Fitting a nanobody to a DapH/DapD/GlmU-related protein

How do you persuade a protein surface to trade water for a binder? This site, on a DapH/DapD/GlmU-related protein from Actinomycetes, mixes acidic and basic side chains with small nonpolar patches. A nanobody has to cover the greasy parts without leaving charges stranded. Every structure and outcome here comes from computation, with nothing measured at the bench.

The target: MNFDALFLDTNTVTLGDSVQVGSRVQFVTPIHPIDDVEMRAAGWERSAPIVVGDNVWIAAGVTVCAGVTIGENSVIGSGSVVTRDIPANVLAVGTPCRPVRVLHQPEEPGNPTLGA

The starting nanobody: QVQLVETGGGLVQAGGSLRLSCAASGNTSSINQMGWYRQAPGKQRELVAAITRGGDAAYADSVQGRFTISRDNAKNAVYLQMNSLTPEDTAVYFCNARRPLRERGQRAENYWGQGTQVTVSS

Predicted starting complex, target first:
Amino acid sequence: MNFDALFLDTNTVTLGDSVQVGSRVQFVTPIHPIDDVEMRAAGWERSAPIVVGDNVWIAAGVTVCAGVTIGENSVIGSGSVVTRDIPANVLAVGTPCRPVRVLHQPEEPGNPTLGA
Amino acid sequence: QVQLVETGGGLVQAGGSLRLSCAASGNTSSINQMGWYRQAPGKQRELVAAITRGGDAAYADSVQGRFTISRDNAKNAVYLQMNSLTPEDTAVYFCNARRPLRERGQRAENYWGQGTQVTVSS
């Protein structure tokens, strides 16, 4: 007998390589119904995965909400609340967290030399 | 596979404007970011502007306030409005689309157009 038939897919927090996570960072994957009071009172719950790209720095006290993707190399400023996707290669800050500027980028990954 | 086609490049005098367009086709459903890079002769390719599917945009410091990126999700297209152009903006501009890392052990995927030349004369 399965009493948890209302729970959604398994949630994951996927971190790429070389991710740095500050103290008190929270990854929040559960979602409760906002607009359906009866479902919320009955304890219905959904969830959505979080994805963090390679070389991301998430500073202290950041909250990352369900379903967010943070692109590689980005920096999330202390205390931010990330409610939407963040592009790769940016500094993003705030509550709600928004991109502020493009970061100085490393050289292109692999300098393949294909025929001229 | 995702194919990107840029249009709108050309020759323009300093102080002028151009609008670049990029249309994406193919398997675009999981693309979550599009953007514009540029590469001047002898330099590395640099990110100019990026925009998420949700419309959040970021710009390089050198173009902030002069360039505006926008997208039309229904058309899978991205645009770059370039105002107040200077000779330092001369480069080949490349459309980029990104598919995020979806599973541990998979990398984010980048797709590139062939590029469109922008030349700003003094």

Each variant edits the baseline, the best binder so far. Numbering runs sequentially along each chain, without antibody conventions.

We begin with p.Tyr59Ser/p.Arg98Lys/p.Asn110Arg. In the binder, CDR2's Tyr59 shares a backbone hydrogen bond with target Val102, while CDR3's Arg98 pairs with target Glu72 and Asn110 grazes it. These edits presumably leave binding on par with the baseline. Lys98 now pairs with target Glu108 and Arg110 with both glutamates, but the backbone bond goes, so gains and losses may cancel.

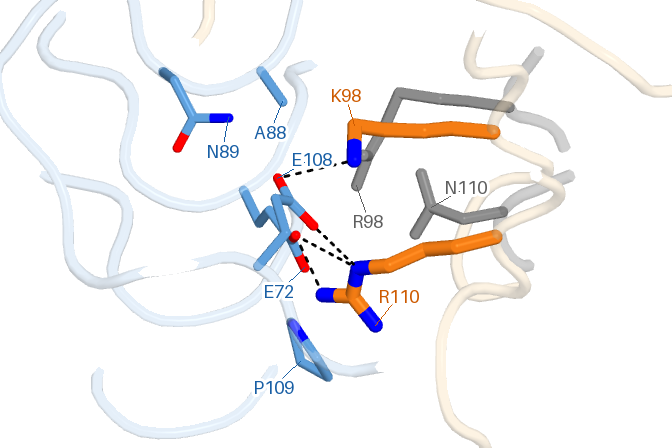
Edits p.Arg98Lys/p.Asn110Arg near target Glu72 and Glu108, with old side chains gray, new ones orange and target residues blue. The close-ups each come from a single predicted structure, whose polar contacts are dashed; the text counts only contacts that most of the models share.

Next is p.Asp56Glu/p.Arg98Tyr/p.Glu103Tyr. CDR2's Asp56 forms salt bridges with target Arg84 and Arg98, the binder's Arg98 pairs with target Glu72, and CDR3's Glu103 brushes target Thr14. On this prediction, binding would be about the same. The pose shifts, but Glu56 keeps both bridges and Tyr98 hydrogen-bonds to the backbone of target Glu72, perhaps compensating for the lost charge pair. Tyr103 finds no lasting partner.

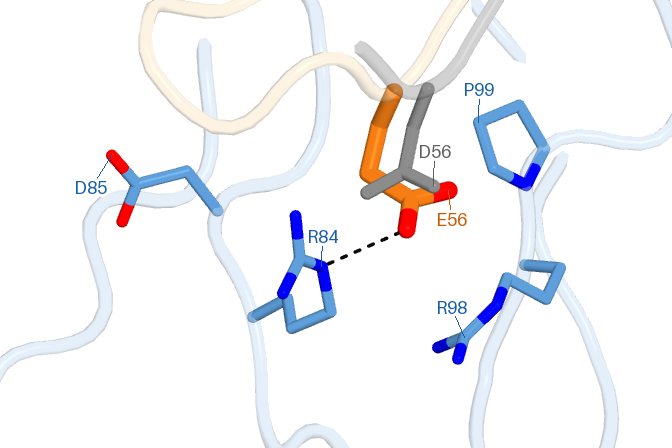
Edit p.Asp56Glu near target Arg84 and Arg98.

With p.Ala58Met, a small CDR2 residue resting on target Val90 grows longer. Predicted target engagement falls far below the baseline. No reliable pose emerges, so crowding by methionine is only a plausible explanation.

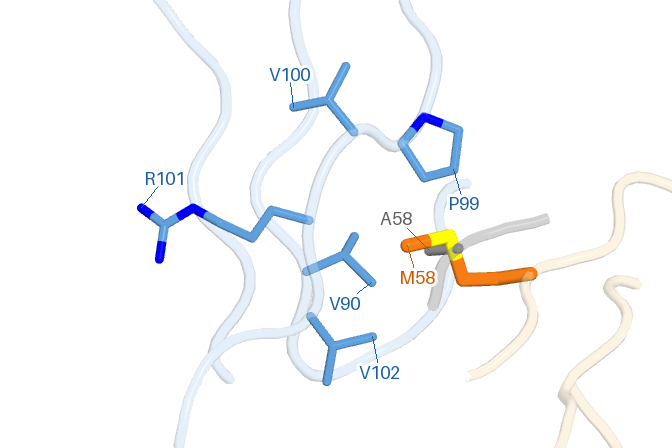
Edit p.Ala58Met near target Val90 and Arg101.

The variant p.Asp56Ser/p.Ala58Gly/p.Pro100Thr alters the acid bridging two target arginines, the alanine on target Val90 and a CDR3 proline against target Thr69. It presumably makes a far inferior binder. The complex cannot be placed with confidence, and lost charge, lost packing or looser loops could each be responsible.

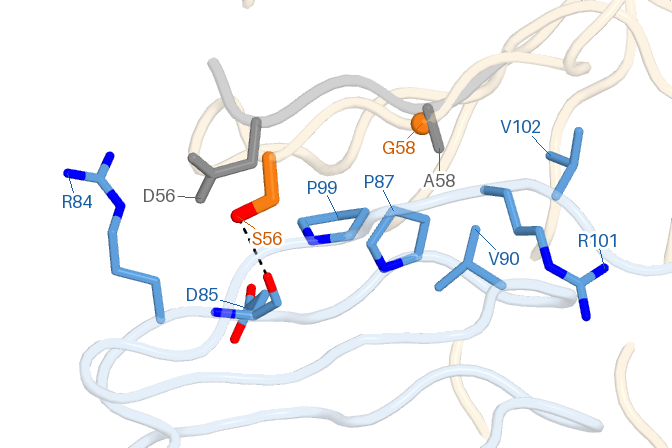
Edits p.Asp56Ser/p.Ala58Gly near target Arg84 and Val90.

In p.Arg107Lys, the old CDR3 residue has no consistent hold on the target. On this prediction, the edit would strengthen binding, and it enters the baseline. Lys107 forms salt bridges with target Asp17 and Asp54. Since arginine is also positive, the advantage probably lies in how lysine's compact tip fits these two loop acids.

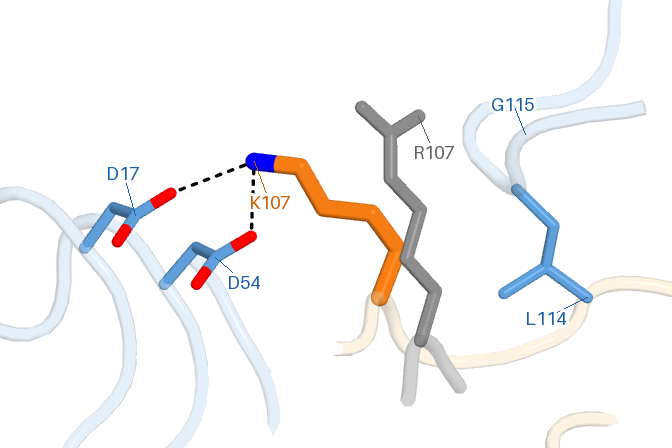
Edit p.Arg107Lys near target Asp17 and Asp54.

Back in CDR2, p.Ala50Ser/p.Asp56Val/p.Ala58Met changes an alanine skimming target Pro87, the bridging acid and the alanine on target Val90. Computed engagement is greatly reduced, with no trustworthy pose. Met58 already fares badly alone, so this says little about the other two edits.

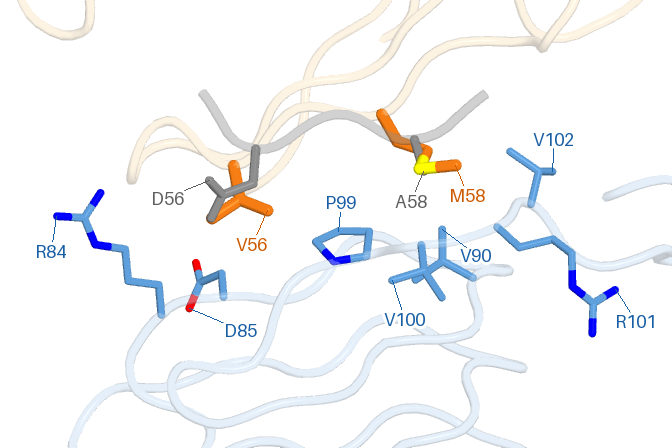
Edits p.Asp56Val/p.Ala58Met near target Arg84 and Val90.

Then comes p.Gly54Asn/p.Ala58Leu/p.Leu101Trp. Gly54 in CDR2 hydrogen-bonds through its backbone to target Arg84, Ala58 meets target Val90, and CDR3's Leu101 lies on target Thr14 and Val51. The result is presumably a much poorer binder, and its pose is uncertain. All three edits add bulk at existing contacts, which may be the trouble, though none is isolated.

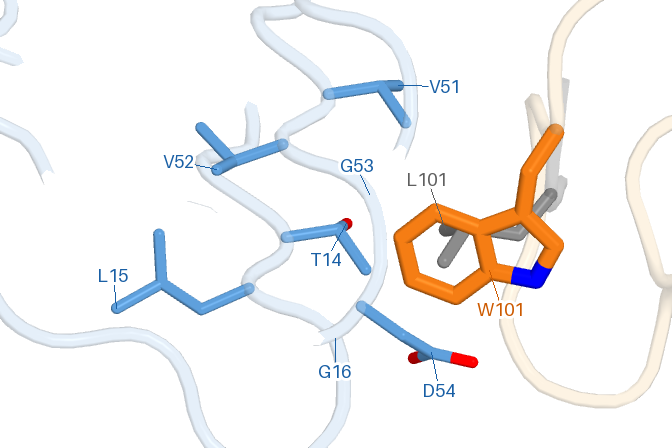
Edit p.Leu101Trp near target Thr14 and Val51.

In CDR1, p.Gln33Asp replaces a glutamine that leans on target Pro87 and Ala88 and hydrogen-bonds to the latter's backbone. On this prediction, binding would be stronger, and the edit is kept. Asp33 retains the hydrogen bond and the proline contact, while binder Thr52 and Ala58 reach target Ile86 and Arg101, respectively. A shorter side chain may let CDR2 settle closer, but its own contacts don't explain the gain.

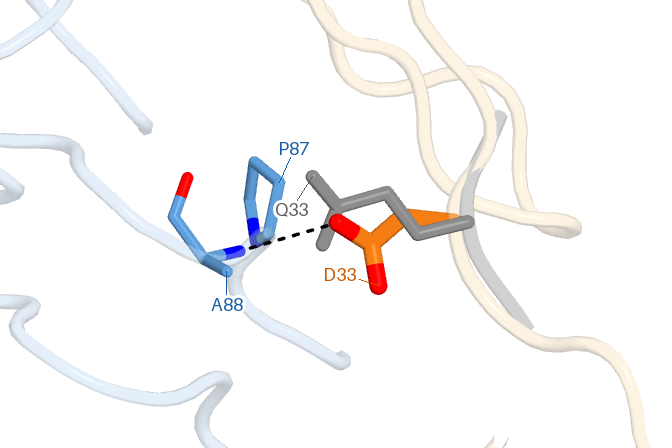
Edit p.Gln33Asp near target Pro87 and Ala88.

The edit p.Arg102Thr replaces a CDR3 arginine with no regular target partner. Modelled engagement is comparable to the baseline. Thr102 only brushes target Thr14, probably too lightly to matter.

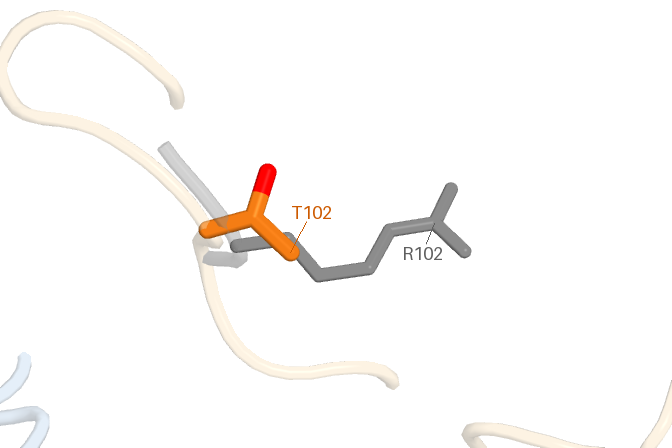
Edit p.Arg102Thr, with no target residue close enough to draw.

Next door, p.Leu101Met changes the leucine covering target Thr14 and Val51. The binder is presumably on par with the baseline. Met101 lies against target Gly16 instead, apparently trading one modest contact patch for another, and framework Tyr37 loses a hydrogen bond to target Asn89.

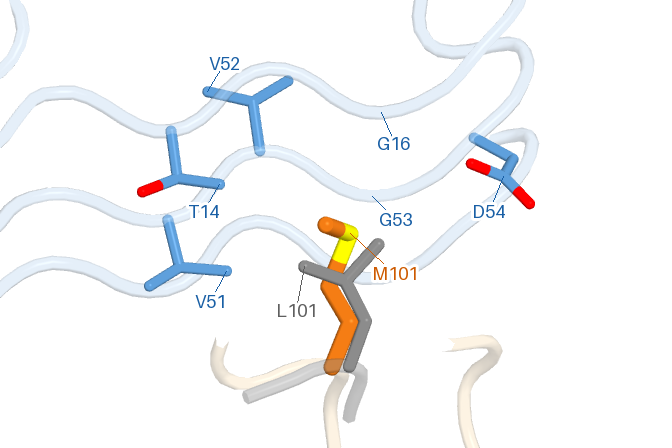
Edit p.Leu101Met near target Thr14, Gly16 and Val51.

With p.Asn110Tyr, a CDR3 residue just within reach of target Glu72 becomes aromatic. On this prediction, binding would hardly change. Tyr110 rests against that glutamate and hydrogen-bonds to it, perhaps offset by the loss of binder Tyr37's bond to target Asn89.

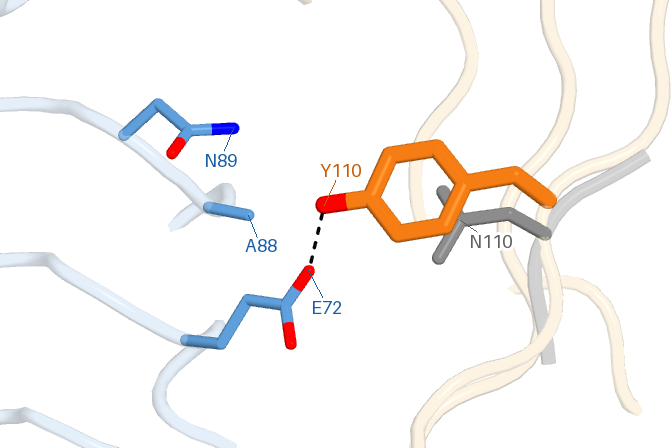
Edit p.Asn110Tyr near target Glu72 and Asn89.

The edit p.Glu109Gln neutralizes a CDR3 acid that makes no persistent target contact. Expected engagement stays near the baseline. Gln109 is just as detached, suggesting that this charge matters little.

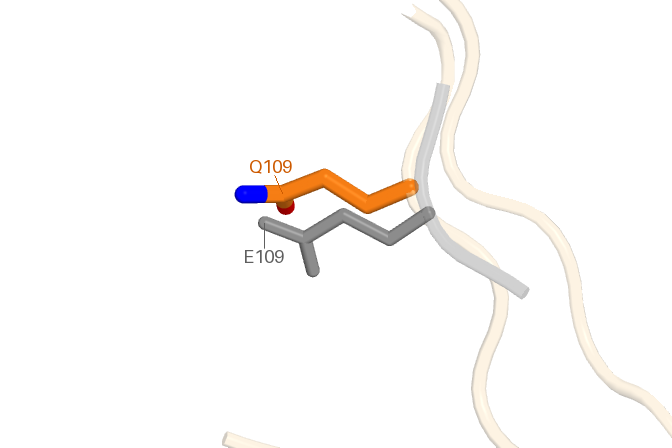
Edit p.Glu109Gln, with no target residue close enough to draw.

Three CDR3 neighbors change in p.Leu101Met/p.Arg102Thr/p.Glu103Ile. Leu101 covers target Thr14 and Val51, Arg102 has no fixed partner, and Glu103 grazes target Thr14. Together the edits presumably make a superior binder, and all are carried forward. Met101 spans target Thr14, Gly16 and Val51, while Ile103 nestles against target Pro49 and Val51 and hydrogen-bonds through its backbone to target Thr14. A branched hydrocarbon plausibly suits this patch better than an acid. The first two edits are neutral individually, which points toward Ile103, but it is never tried alone and may need them.

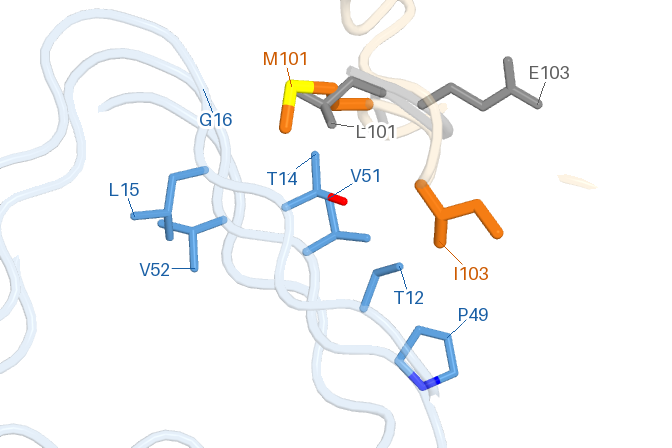
Edits p.Leu101Met/p.Glu103Ile near target Thr14, Gly16, Pro49 and Val51.

On its own, p.Tyr59Ser removes the ring from the CDR2 residue whose backbone bonds to target Val102. On this prediction, binding would be much the same. Here Ser59 keeps that bond, so the ring seems dispensable.

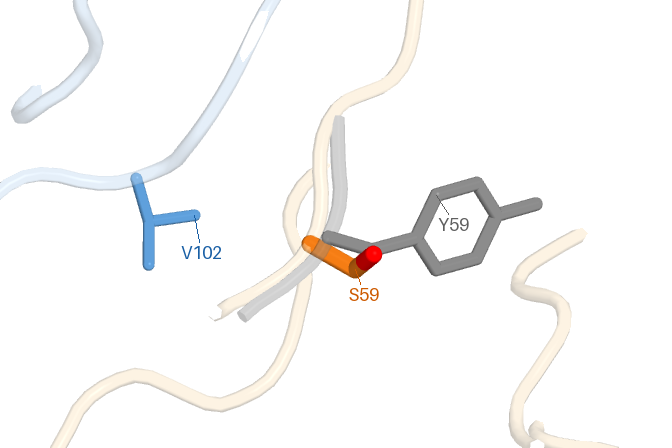
Edit p.Tyr59Ser near target Val102.

In CDR3, p.Gly105Arg replaces a glycine that just skims target Thr14. Predicted engagement is reduced. Arg105 finds no stable partner, and binder Ile103 loses its backbone bond and its nonpolar contacts. Glycine may permit a loop shape that arginine disfavors.

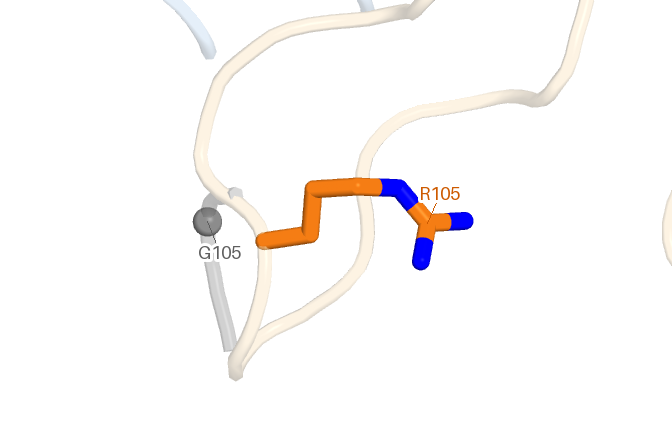
Edit p.Gly105Arg, with the old binder laid onto the new pose and no target residue close enough to draw.

The edit p.Asp56Gly removes the side chain that bridges target Arg84 and Arg98 and touches target Pro99. It presumably leaves the binder inferior to the baseline. Gly56 merely grazes target Pro87 and Pro99, and the missing salt bridges are the likely cost, consistent with glutamate being tolerated earlier.

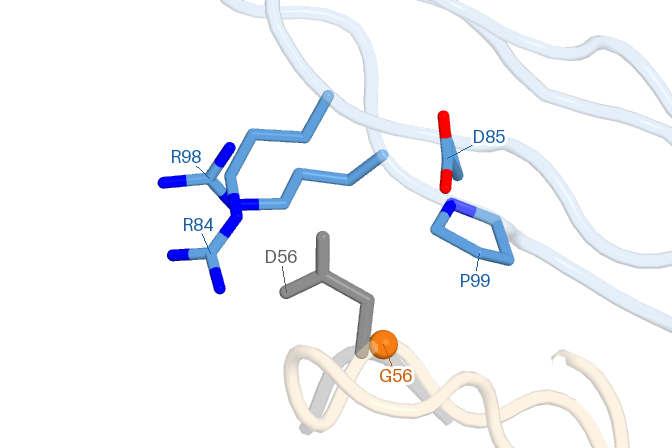
Edit p.Asp56Gly near target Arg84, Arg98 and Pro99.

The best design carries p.Gln33Asp/p.Leu101Met/p.Arg102Thr/p.Glu103Ile/p.Arg107Lys. It is predicted to bind far better than the start, with a confidently modelled interface.

Its sequence: QVQLVETGGGLVQAGGSLRLSCAASGNTSSINDMGWYRQAPGKQRELVAAITRGGDAAYADSVQGRFTISRDNAKNAVYLQMNSLTPEDTAVYFCNARRPMTIRGQKAENYWGQGTQVTVSS

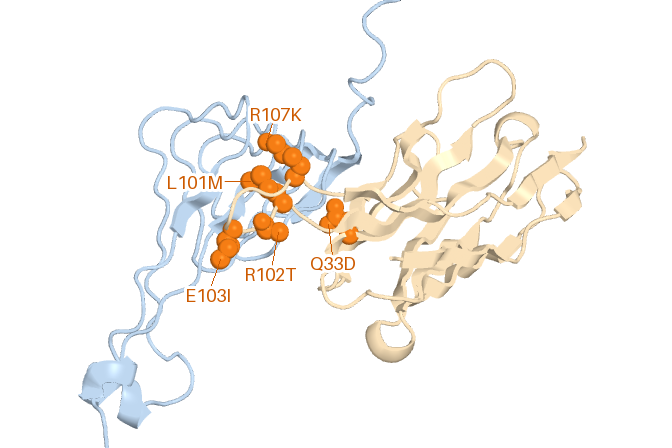
The final complex, with the target pale blue, the binder pale orange and side chains that differ from the start as orange spheres.

So what does this target want? The predictions favor matched charges: an acid at binder position 56 for target Arg84 and Arg98, and lysine at 107 for target Asp17 and Asp54. Binder Arg98 pairs with target Glu72, though it seems replaceable alongside other edits. They also favor aspartate at binder position 33 against the backbone of target Ala88, and nonpolar side chains at 101 and 103 over the patch around target Val51. Binder position 59 appears to contribute mainly its backbone, while 102, 109 and 110 tolerate the changes tried.

On the binder, the predictions argue against stripping the acid from 56, giving up the glycine at 105 for arginine, or replacing Ala58. Every variant that alters that alanine fares far worse, although only methionine is tried alone.